Q: The target is a bacterial DUF3892 domain-containing protein: MADFCITAVKYDKEHDRIAWVQAREELGRDKVGPWRWVSRVFAVDLIRMGKASFQTRTQDRNGNWVKGAPVVVYADKFLTTEGNRTERDNLGELPEVS

The starting antibody Fv, numbered sequentially along each chain, is: VH: EVQLVESGAEVKKPGSSVKVSCMASGGSINNYAFSWVRQAPGQGLEWMGGIIPIIDSINYAQKFQGRVTITADASTSTVYMELSSLRSEDTAVYYCARISDEVYDLGNGYAMGVWGQGTTVTVSS VL: QSALTQPASLSGSPGQSITISCSGSSSVIGYFHYVSWYQQHPGKAPKLIIYDVSKRPSGVSDRLSGSKSGTTASLTISGLQAEDEADYYCSSLAKLPVFVFGGGTKLTVL

Modelled complex:
């Protein structure tokens, strides 16, 4: 089980890079803590340092949090999901905050 | 437990602007989402817009685009809504609300869980 | 005109169950749109009573329940009591962080 899940993203003004991730503590039994907006750069640093692990989650139609995929760092700077090898941020179909 | 305390009632002339404040007791506002919702006399609730200060997310309902400005001041833990070019139909109670932040059950399902007491704005000649 | 449709008024007798509907297009209240419900007594601020379609905040009676089927959400109040007389609003998160409200339902307990 990851330490945190990411439940939403905010891109930068140009919609080029993820600027912020909405992170929540994994509490076990598919429960998650309150949101914290964390910069992409800091999340990347935590993953690279081996200090925290992240996975994605989305809500189903009843509001329950469904486990997604592990989040990894690609090319020392991109947030992506495990098995995804692109030079861009890509956390799947998470909601974007405008 | 957070409380939202709004500024006092206002009487305004048509064509002027009003700026309502909403102070959050008990902590920082930066990592929370806030909404402004109004209610004209005898009418329903109407979402005007919202802000998430830390990520610079500001959104307005289309009806108010161009007339409403929502801002935040982290140093005073206060969120503001300014409505310009006032008309008589802008007479309403203006509420601020914070998106719910429930620990252990679901975190936040994006619902307005904490409400200010409301600010009455009256627009008359 | 509200993007979410609620009946303008409903009435019931003490002890009855009553259901308030809230419907709209799939772009506003579809599969991925989370519904909340608010209760408002005269002169008071709204109070959140249901979030994430069916969940109750701490302190809200288990007589109140929510559900959604297709593009229609429902609030059911069982065992009606005098204090349930209020206005009720549904709301949908149309897209994060944008909300829309229903037109409201005035519930009278006779």
């Amino acid at each position: 089980m990851a330490d945190f899940c990411i439940t939403a993203v905010k891109y930068d003004k140009e919609h080029d890079r993820i600027a912020w991730v909405q992170a929540r503590e994994e509490l076990g039994r598919d429960k998650v803590g309150p949101w914290r907006w964390v910069s992409r750069v800091f999340a990347v640093d935590l993953i690279r340092m081996g200090k925290a692990s992240f996975q994605t989650r989305t809500q189903d139609r009843n509001g329950n949090w469904v486990k997604g995929a592990p989040v990894v760092v690609y090319a020392d700077k991109f947030l992506t999901t495990e098995g995804n090898r692109t030079e861009r941020d890509n956390l799947g179909e998470l909601p974007e905050v405008s | 437990e957070v409380q939202l305390v709004e500024s006092g009632a206002e009487v305004k002339k048509p064509g002027s602007s009003v700026k309502v404040s909403c102070m959050a007791s008990g902590g920082s506002i930066n990592n929370y989402a806030f909404s402004w919702v109004r209610q004209a006399p005898g009418q329903g609730l109407e979402w005007m817009g919202g802000i998430i200060p830390i990520i610079d997310s500001i959104n307005y309902a289309q009806k108010f685009q161009g007339r409403v400005t929502i801002t935040a001041d982290a140093s005073t833990s206060t969120v503001y809504m300014e409505l310009s070019s006032l008309r008589s139909e802008d007479t309403a109670v203006y509420y601020c609300a914070r998106i719910s932040d429930e620990v252990y059950d679901l975190g936040n399902g994006y619902a307005m869980g904490v409400w200010g007491q409301g600010t009455t704005v009256t627009v008359s000649s | 005109q509200s993007a979410l449709t609620q009946p303008a008024s409903l009435s019931g007798s003490p002890g009855q169950s009553i259901t308030i509907s809230c419907s709209g297009s799939s772009s506003v209240i579809g599969y991925f749109h989370y519904v909340s419900w608010y209760q408002q007594h005269p002169g008071k601020a709204p109070k959140l009573i249901i979030y994430d379609v069916s969940k109750r905040p701490s302190g809200v009676s288990d007589r109140l329940s929510g559900s959604k089927s297709g593009t229609t959400a429902s609030l059911t109040i069982s065992g009606l009591q005098a204090e349930d007389e209020a206005d009720y609003y549904c709301s949908s998160l149309a897209k994060l962080p944008v909300f829309v409200f229903g037109g409201g339902t005035k519930l009278t307990v006779l």

A: All structures and binding effects here are predictions, so experiments might show otherwise.

Q: Is heavy-chain Ile54Tyr + Asn59His + Asp105Glu a gain or a loss for binding?

A: A large predicted loss, so the starting design remains the template. Tyr54 lies against target Trp20 and Trp37, as isoleucine does. His59 still hydrogen-bonds to target Ser98, though no longer to its backbone, and Glu105 gains a salt bridge to target Lys31. These contacts don't explain the drop.

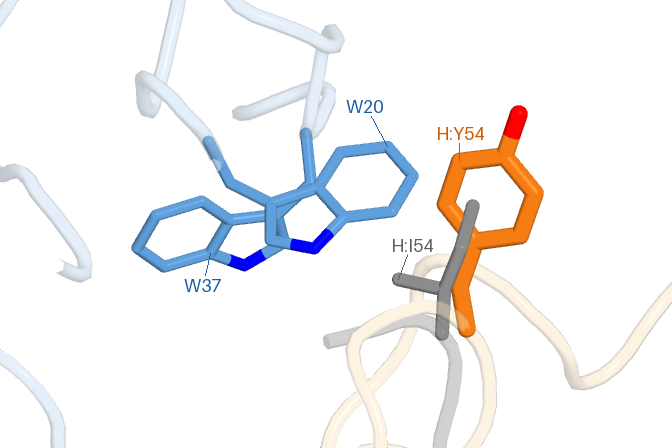
Heavy-chain Ile54Tyr beside target Trp20 and Trp37, with the old side chain gray, the new one orange and target residues blue. Dashes in these pictures mark polar contacts in a single prediction; the description keeps to bonds found in a majority of the models.

Q: Is heavy-chain Tyr32Met + Ala33Asn + Gly109Ser an improvement or a regression?

A: A predicted regression. Ala33 rests against target Trp35, whereas the larger, polar Asn33 only grazes it. Met32 and Ser109 make no lasting contact. Heavy-chain Asn31 and Ile54 also lose their packing against target Trp37 and Trp20, respectively, so poorer tryptophan coverage may be the cost.

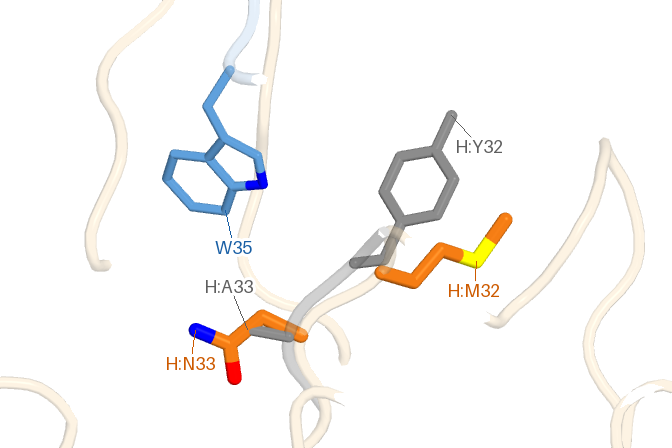
Heavy-chain Tyr32Met + Ala33Asn near target Trp35.

Q: Is heavy-chain Ile55Tyr + Asn108Asp worth making?

A: Probably not; binding is predicted to fall sharply. In the template, Ile55 nestles among target Lys10, Trp20, Trp37 and Val97, and the Asn108 backbone hydrogen-bonds to target Arg24. The variant cannot be placed reliably, so crowding by tyrosine is only a guess.

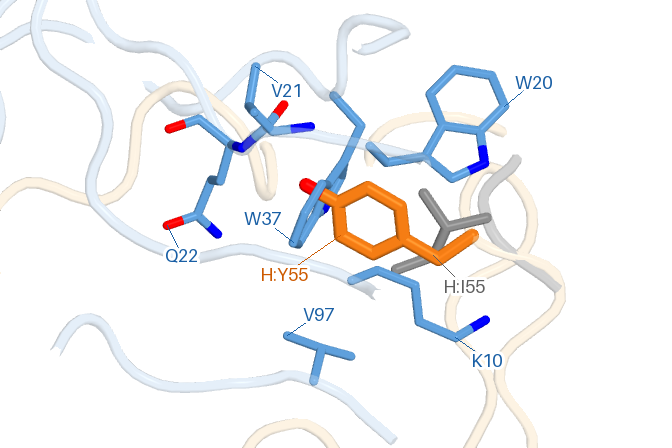
Heavy-chain Ile55Tyr overlaid on the template's pose, among target Lys10, Trp20, Trp37 and Val97.

Q: Say what heavy-chain Tyr32Phe + Ile55Val with light-chain Tyr31Leu does to the interaction.

A: It is predicted to loosen it greatly. Phe32 grazes target Trp35 as before, but the shorter Val55 loses target Val97, and Leu31 gives up most of tyrosine's contact with target Arg61. Hydrogen bonds to target Ser98 and Arg24 also disappear. The smaller side chains may lack the necessary reach.

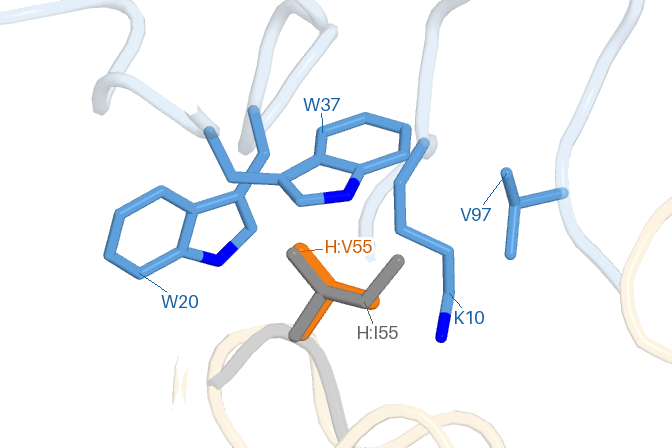
Heavy-chain Ile55Val with target Lys10, Trp20, Trp37 and Val97.

Q: Verdict on heavy-chain Asn31Asp with light-chain Lys55Gln?

A: Strongly detrimental, as modelled. Asn31 normally lies against target Arg36 and Trp37 and hydrogen-bonds to the latter's backbone, while Lys55 bonds to target Asn64. Aspartate lacks asparagine's hydrogen-bond donor, which could matter, but there is no trustworthy pose to check.

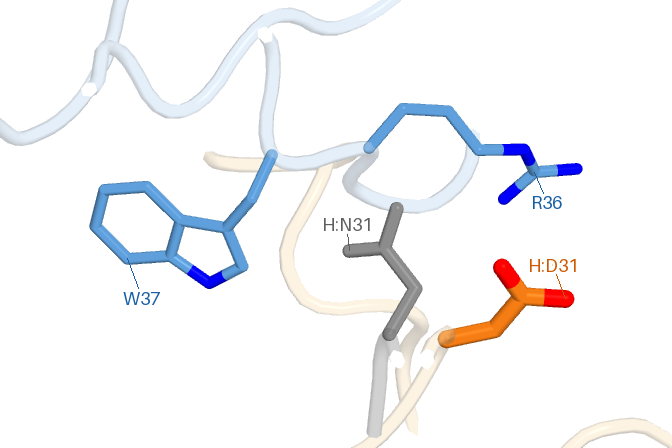
Heavy-chain Asn31Asp overlaid on the template's pose, beside target Arg36 and Trp37.

Q: Does heavy-chain Asn31Asp + Ala33Leu + Leu106Asn bring a gain or a loss?

A: A large computed loss. The binding geometry becomes uncertain. Besides altering Asn31 again, the variant adds bulk where Ala33 meets target Trp35 and replaces a leucine that skims target Val32 and Trp65. Both Asn31Asp variants fare badly, though neither isolates that edit.

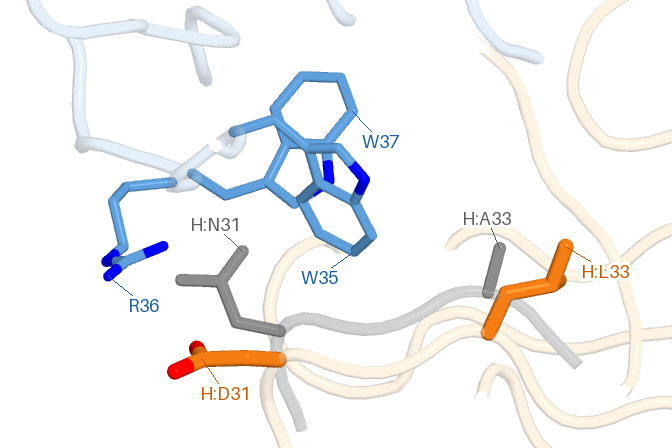
Heavy-chain Asn31Asp + Ala33Leu with target Trp35, Arg36 and Trp37.

Q: Is heavy-chain Tyr32Asn with light-chain Phe32Leu an improvement or a regression?

A: Neither; it is predicted to perform on par, and the template stays. Asn32 drops a faint contact with target Trp35, and Leu32 brushes target Gln59 as phenylalanine does. Heavy-chain Asn31 loses its packing against target Trp37, yet both replaced rings appear dispensable.

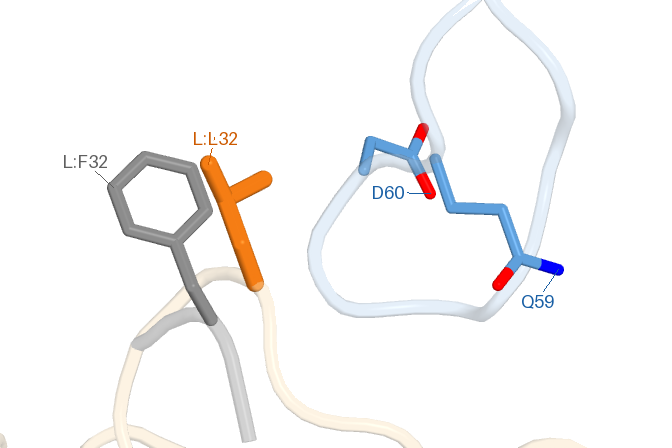
Light-chain Phe32Leu near target Gln59 and Asp60.

Q: How about heavy-chain Val103Arg with light-chain Tyr31Glu? Worth it?

A: Probably not; a steep fall in binding is expected. Val103 has no stable contact, while Tyr31 leans on target Arg61. Glutamate could in principle pair with that arginine, but no dependable pose emerges. As with light-chain Tyr31Leu, losing the ring may hurt.

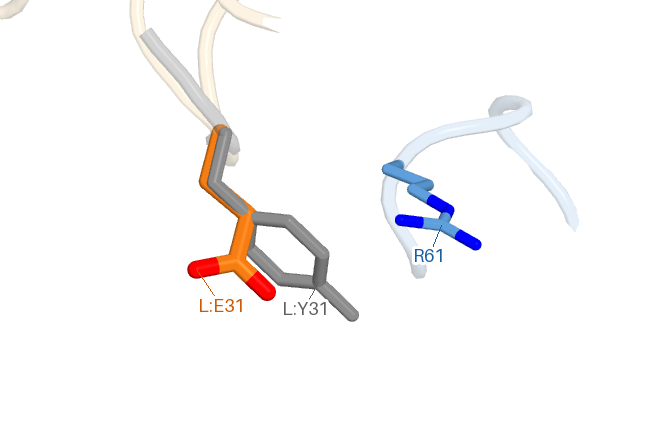
Light-chain Tyr31Glu overlaid on the template's pose, beside target Arg61.

Q: What does heavy-chain Asp56Tyr + Leu106Phe + Gly109Ala do to the interaction?

A: It loosens it, in the prediction. Tyr56 keeps the backbone hydrogen bond to target Lys10, Phe106 trades faint contacts for packing against target Asn64, and Ala109 stays unengaged. Heavy-chain Gly107 gains a bond to target Trp65, but heavy-chain Asn59 loses its bond to target Ser98, which may outweigh the additions.

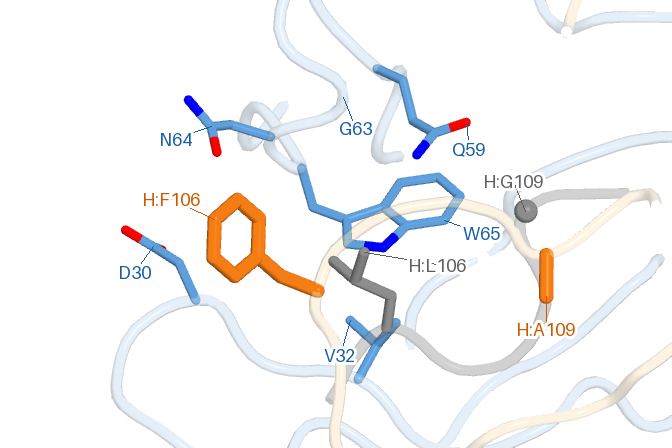
Heavy-chain Leu106Phe + Gly109Ala near target Val32, Asn64 and Trp65.

Q: Verdict on heavy-chain Ala33Glu with light-chain Gly30Glu + Phe32Leu?

A: Predicted to be beneficial, and this becomes the template. None of the new side chains holds a steady contact, and alanine's packing against target Trp35 is gone. Instead the binder shifts: heavy-chain Tyr104 now covers that tryptophan, and light-chain His33 engages target Gln59 and Gly63, while heavy-chain Asn31 releases target Arg36 and Trp37. The benefit seems indirect, and no single edit can be credited.

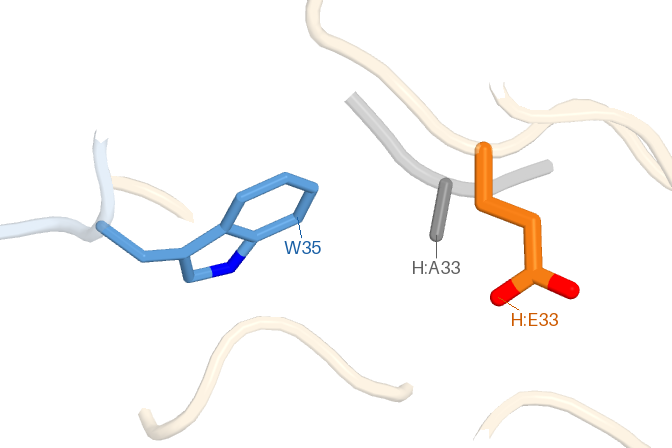
Heavy-chain Ala33Glu near target Trp35.

Q: Is heavy-chain Ile52Trp + Ile54Val + Gly107Gln a gain or a loss?

A: A large predicted loss. Where the isoleucines make only glancing contacts, Trp52 presses against target Trp35 and Trp37, and Val54 against target Trp20. Gln107 newly brushes target Pro34. The added contact leaves the loss unexplained.

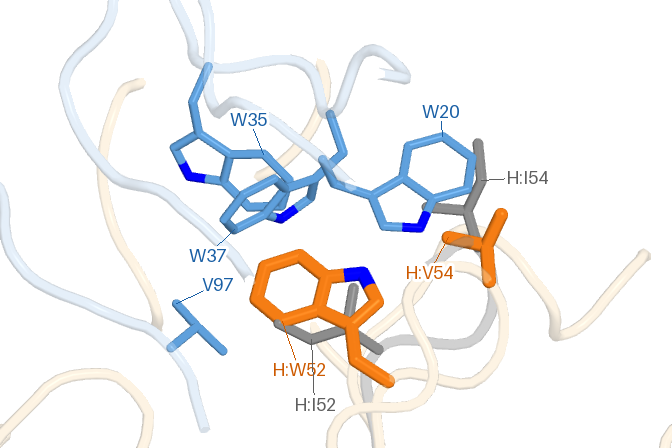
Heavy-chain Ile52Trp + Ile54Val with target Trp20, Trp35, Trp37 and Val97.

Q: Does heavy-chain Tyr32Asn + Tyr104Leu improve on the template or regress?

A: It is a predicted improvement and becomes the template. Leu104 stays against target Trp35, giving up tyrosine's bond to that residue's backbone and its contact with target Pro34. Asn32 just reaches the same tryptophan. Meanwhile heavy-chain Asn31 recovers its hold on target Arg36 and Trp37, hydrogen bond included. The smaller side chains may let both loops settle on this stretch together.

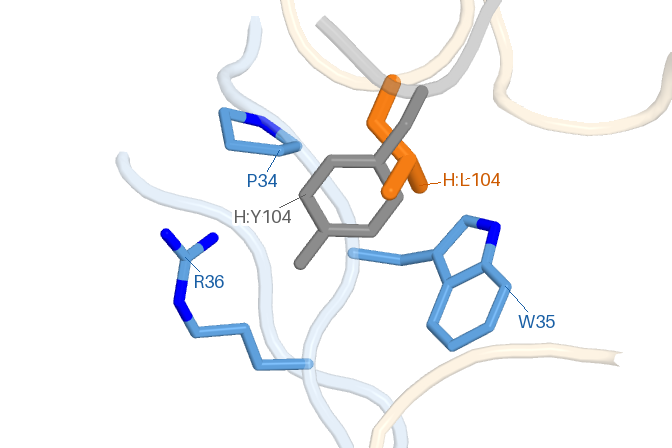
Heavy-chain Tyr104Leu beside target Pro34, Trp35 and Arg36.

Q: Is heavy-chain Ile54Met + Asn59His with light-chain His33Trp worthwhile?

A: Probably not; binding is predicted to fall. Met54 retains target Trp20, and His59 packs against target Val97 and Ser98 but keeps only the bond to the serine's backbone. Trp33 retains target Gly63 while losing histidine's bond to Gln59 and contacts with Arg61 and Asn62. That target turn may suit a small polar ring better.

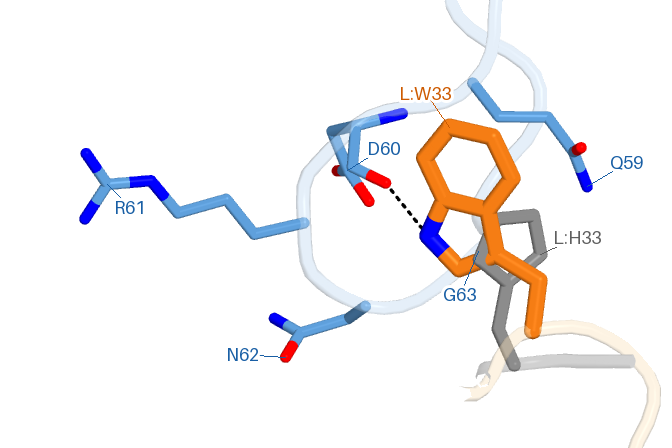
Light-chain His33Trp beside target Gln59, Arg61, Asn62 and Gly63.

Q: Say what light-chain Lys95Tyr + Leu96Glu does to the interaction.

A: It is expected to loosen it considerably. Leu96 sits against target Val97, whereas glutamate only skims that area, plausibly because a charge suits the nonpolar surface poorly. Tyr95 loses lysine's faint contact with target Ser98, and heavy-chain Asn59 loses a hydrogen bond to that serine.

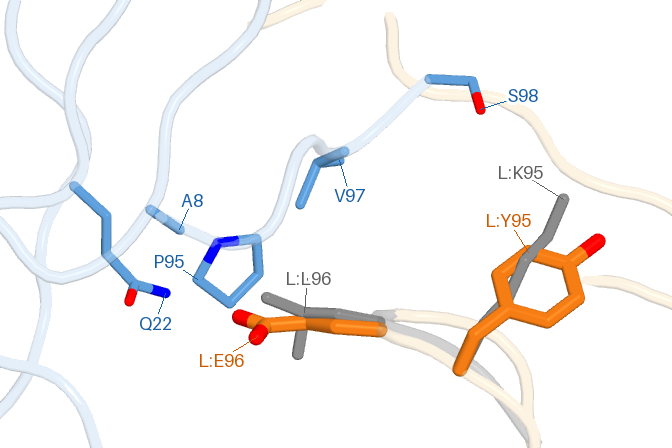
Light-chain Lys95Tyr + Leu96Glu near target Pro95, Val97 and Ser98.

Q: Verdict on heavy-chain Ile99Thr + Leu104Phe with light-chain Tyr34His?

A: Detrimental, by prediction. Thr99 remains marginal, but Phe104 lies against target Pro34 instead of Trp35, and His34 keeps the hydrogen bond to target Gln59 without tyrosine's packing. New contacts elsewhere, including heavy-chain Glu33 against target Trp35, apparently fail to compensate.

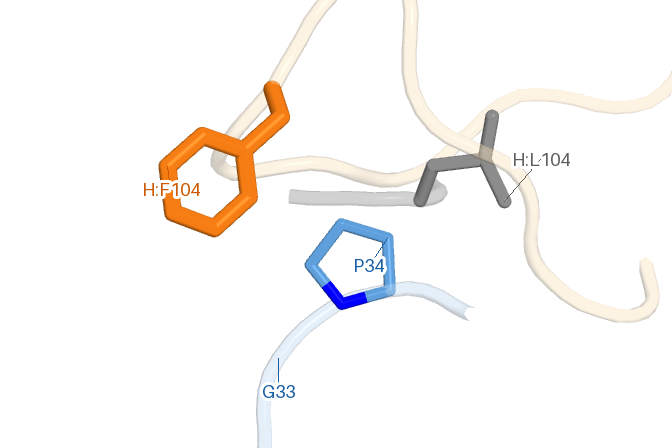
Heavy-chain Leu104Phe near target Gly33 and Pro34, with the template overlaid on the new pose.

Q: Is heavy-chain Asn31Leu + Glu33Met + Ile54Phe a gain or a loss?

A: A large modelled loss. Leu31 keeps target Arg36 but loses Trp37, having no amide for the hydrogen bond. Met33 loses a faint touch on target Trp35, and Phe54 meets target Phe4 instead of Trp20. The binder shifts, shedding a bond to target Trp65 and packing against target Gln59, so the disruption seems to spread.

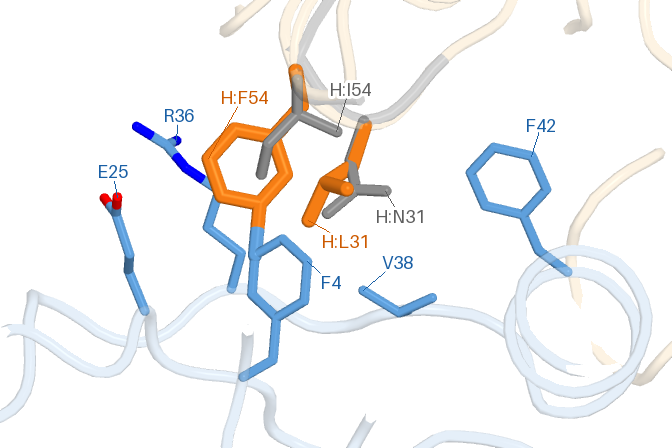
Heavy-chain Asn31Leu + Ile54Phe near target Phe4 and Arg36, with the template overlaid on the new pose.

Q: Which design comes out best overall?

A: The one carrying heavy-chain Tyr32Asn + Ala33Glu + Tyr104Leu and light-chain Gly30Glu + Phe32Leu. It is predicted to bind far better than the start, with a confidently modelled interface. Its sequence is: VH: EVQLVESGAEVKKPGSSVKVSCMASGGSINNNEFSWVRQAPGQGLEWMGGIIPIIDSINYAQKFQGRVTITADASTSTVYMELSSLRSEDTAVYYCARISDEVLDLGNGYAMGVWGQGTTVTVSS VL: QSALTQPASLSGSPGQSITISCSGSSSVIEYLHYVSWYQQHPGKAPKLIIYDVSKRPSGVSDRLSGSKSGTTASLTISGLQAEDEADYYCSSLAKLPVFVFGGGTKLTVL

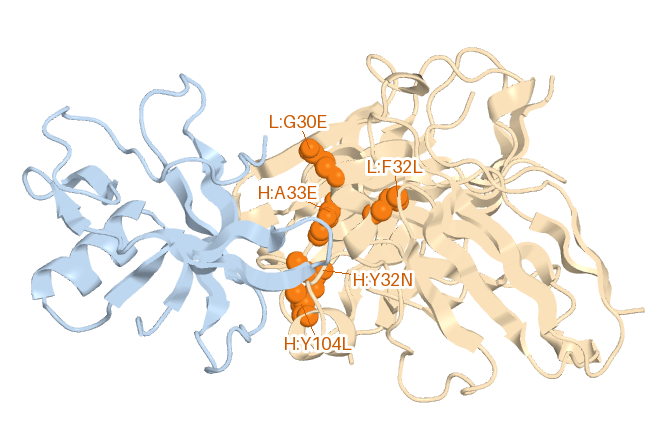
The final complex, with the target pale blue, the binder pale orange and side chains that differ from the start as orange spheres.

Q: What does this target want from a binder?

A: The predictions favor medium-sized aliphatic side chains on its nonpolar surfaces: heavy-chain Ile54 and Ile55 at the target's Trp20 and Trp37 patch, heavy-chain Leu104 on target Trp35, and light-chain Leu96 and Pro97 on target Val97.

Around these they favor neutral hydrogen-bonding groups. Heavy-chain Asn31 bonds to target Trp37, heavy-chain Ser57 and Asn59 to target Ser98, and heavy-chain Asn108 to target Arg24, Gln59 and Trp65. Polar rings both bond and pack: heavy-chain Tyr110 at target Gln22 and Trp35, and light-chain His33 and Tyr34 around target Gln59.

Since the edits come in groups, individual blame is tentative. Still, the predictions argue against aromatic bulk at heavy-chain positions 52, 54 and 55, charge at light-chain position 96, and replacing heavy-chain Asn31 or light-chain Tyr31. They favor edits that let the loops seat together over edits that merely add contact.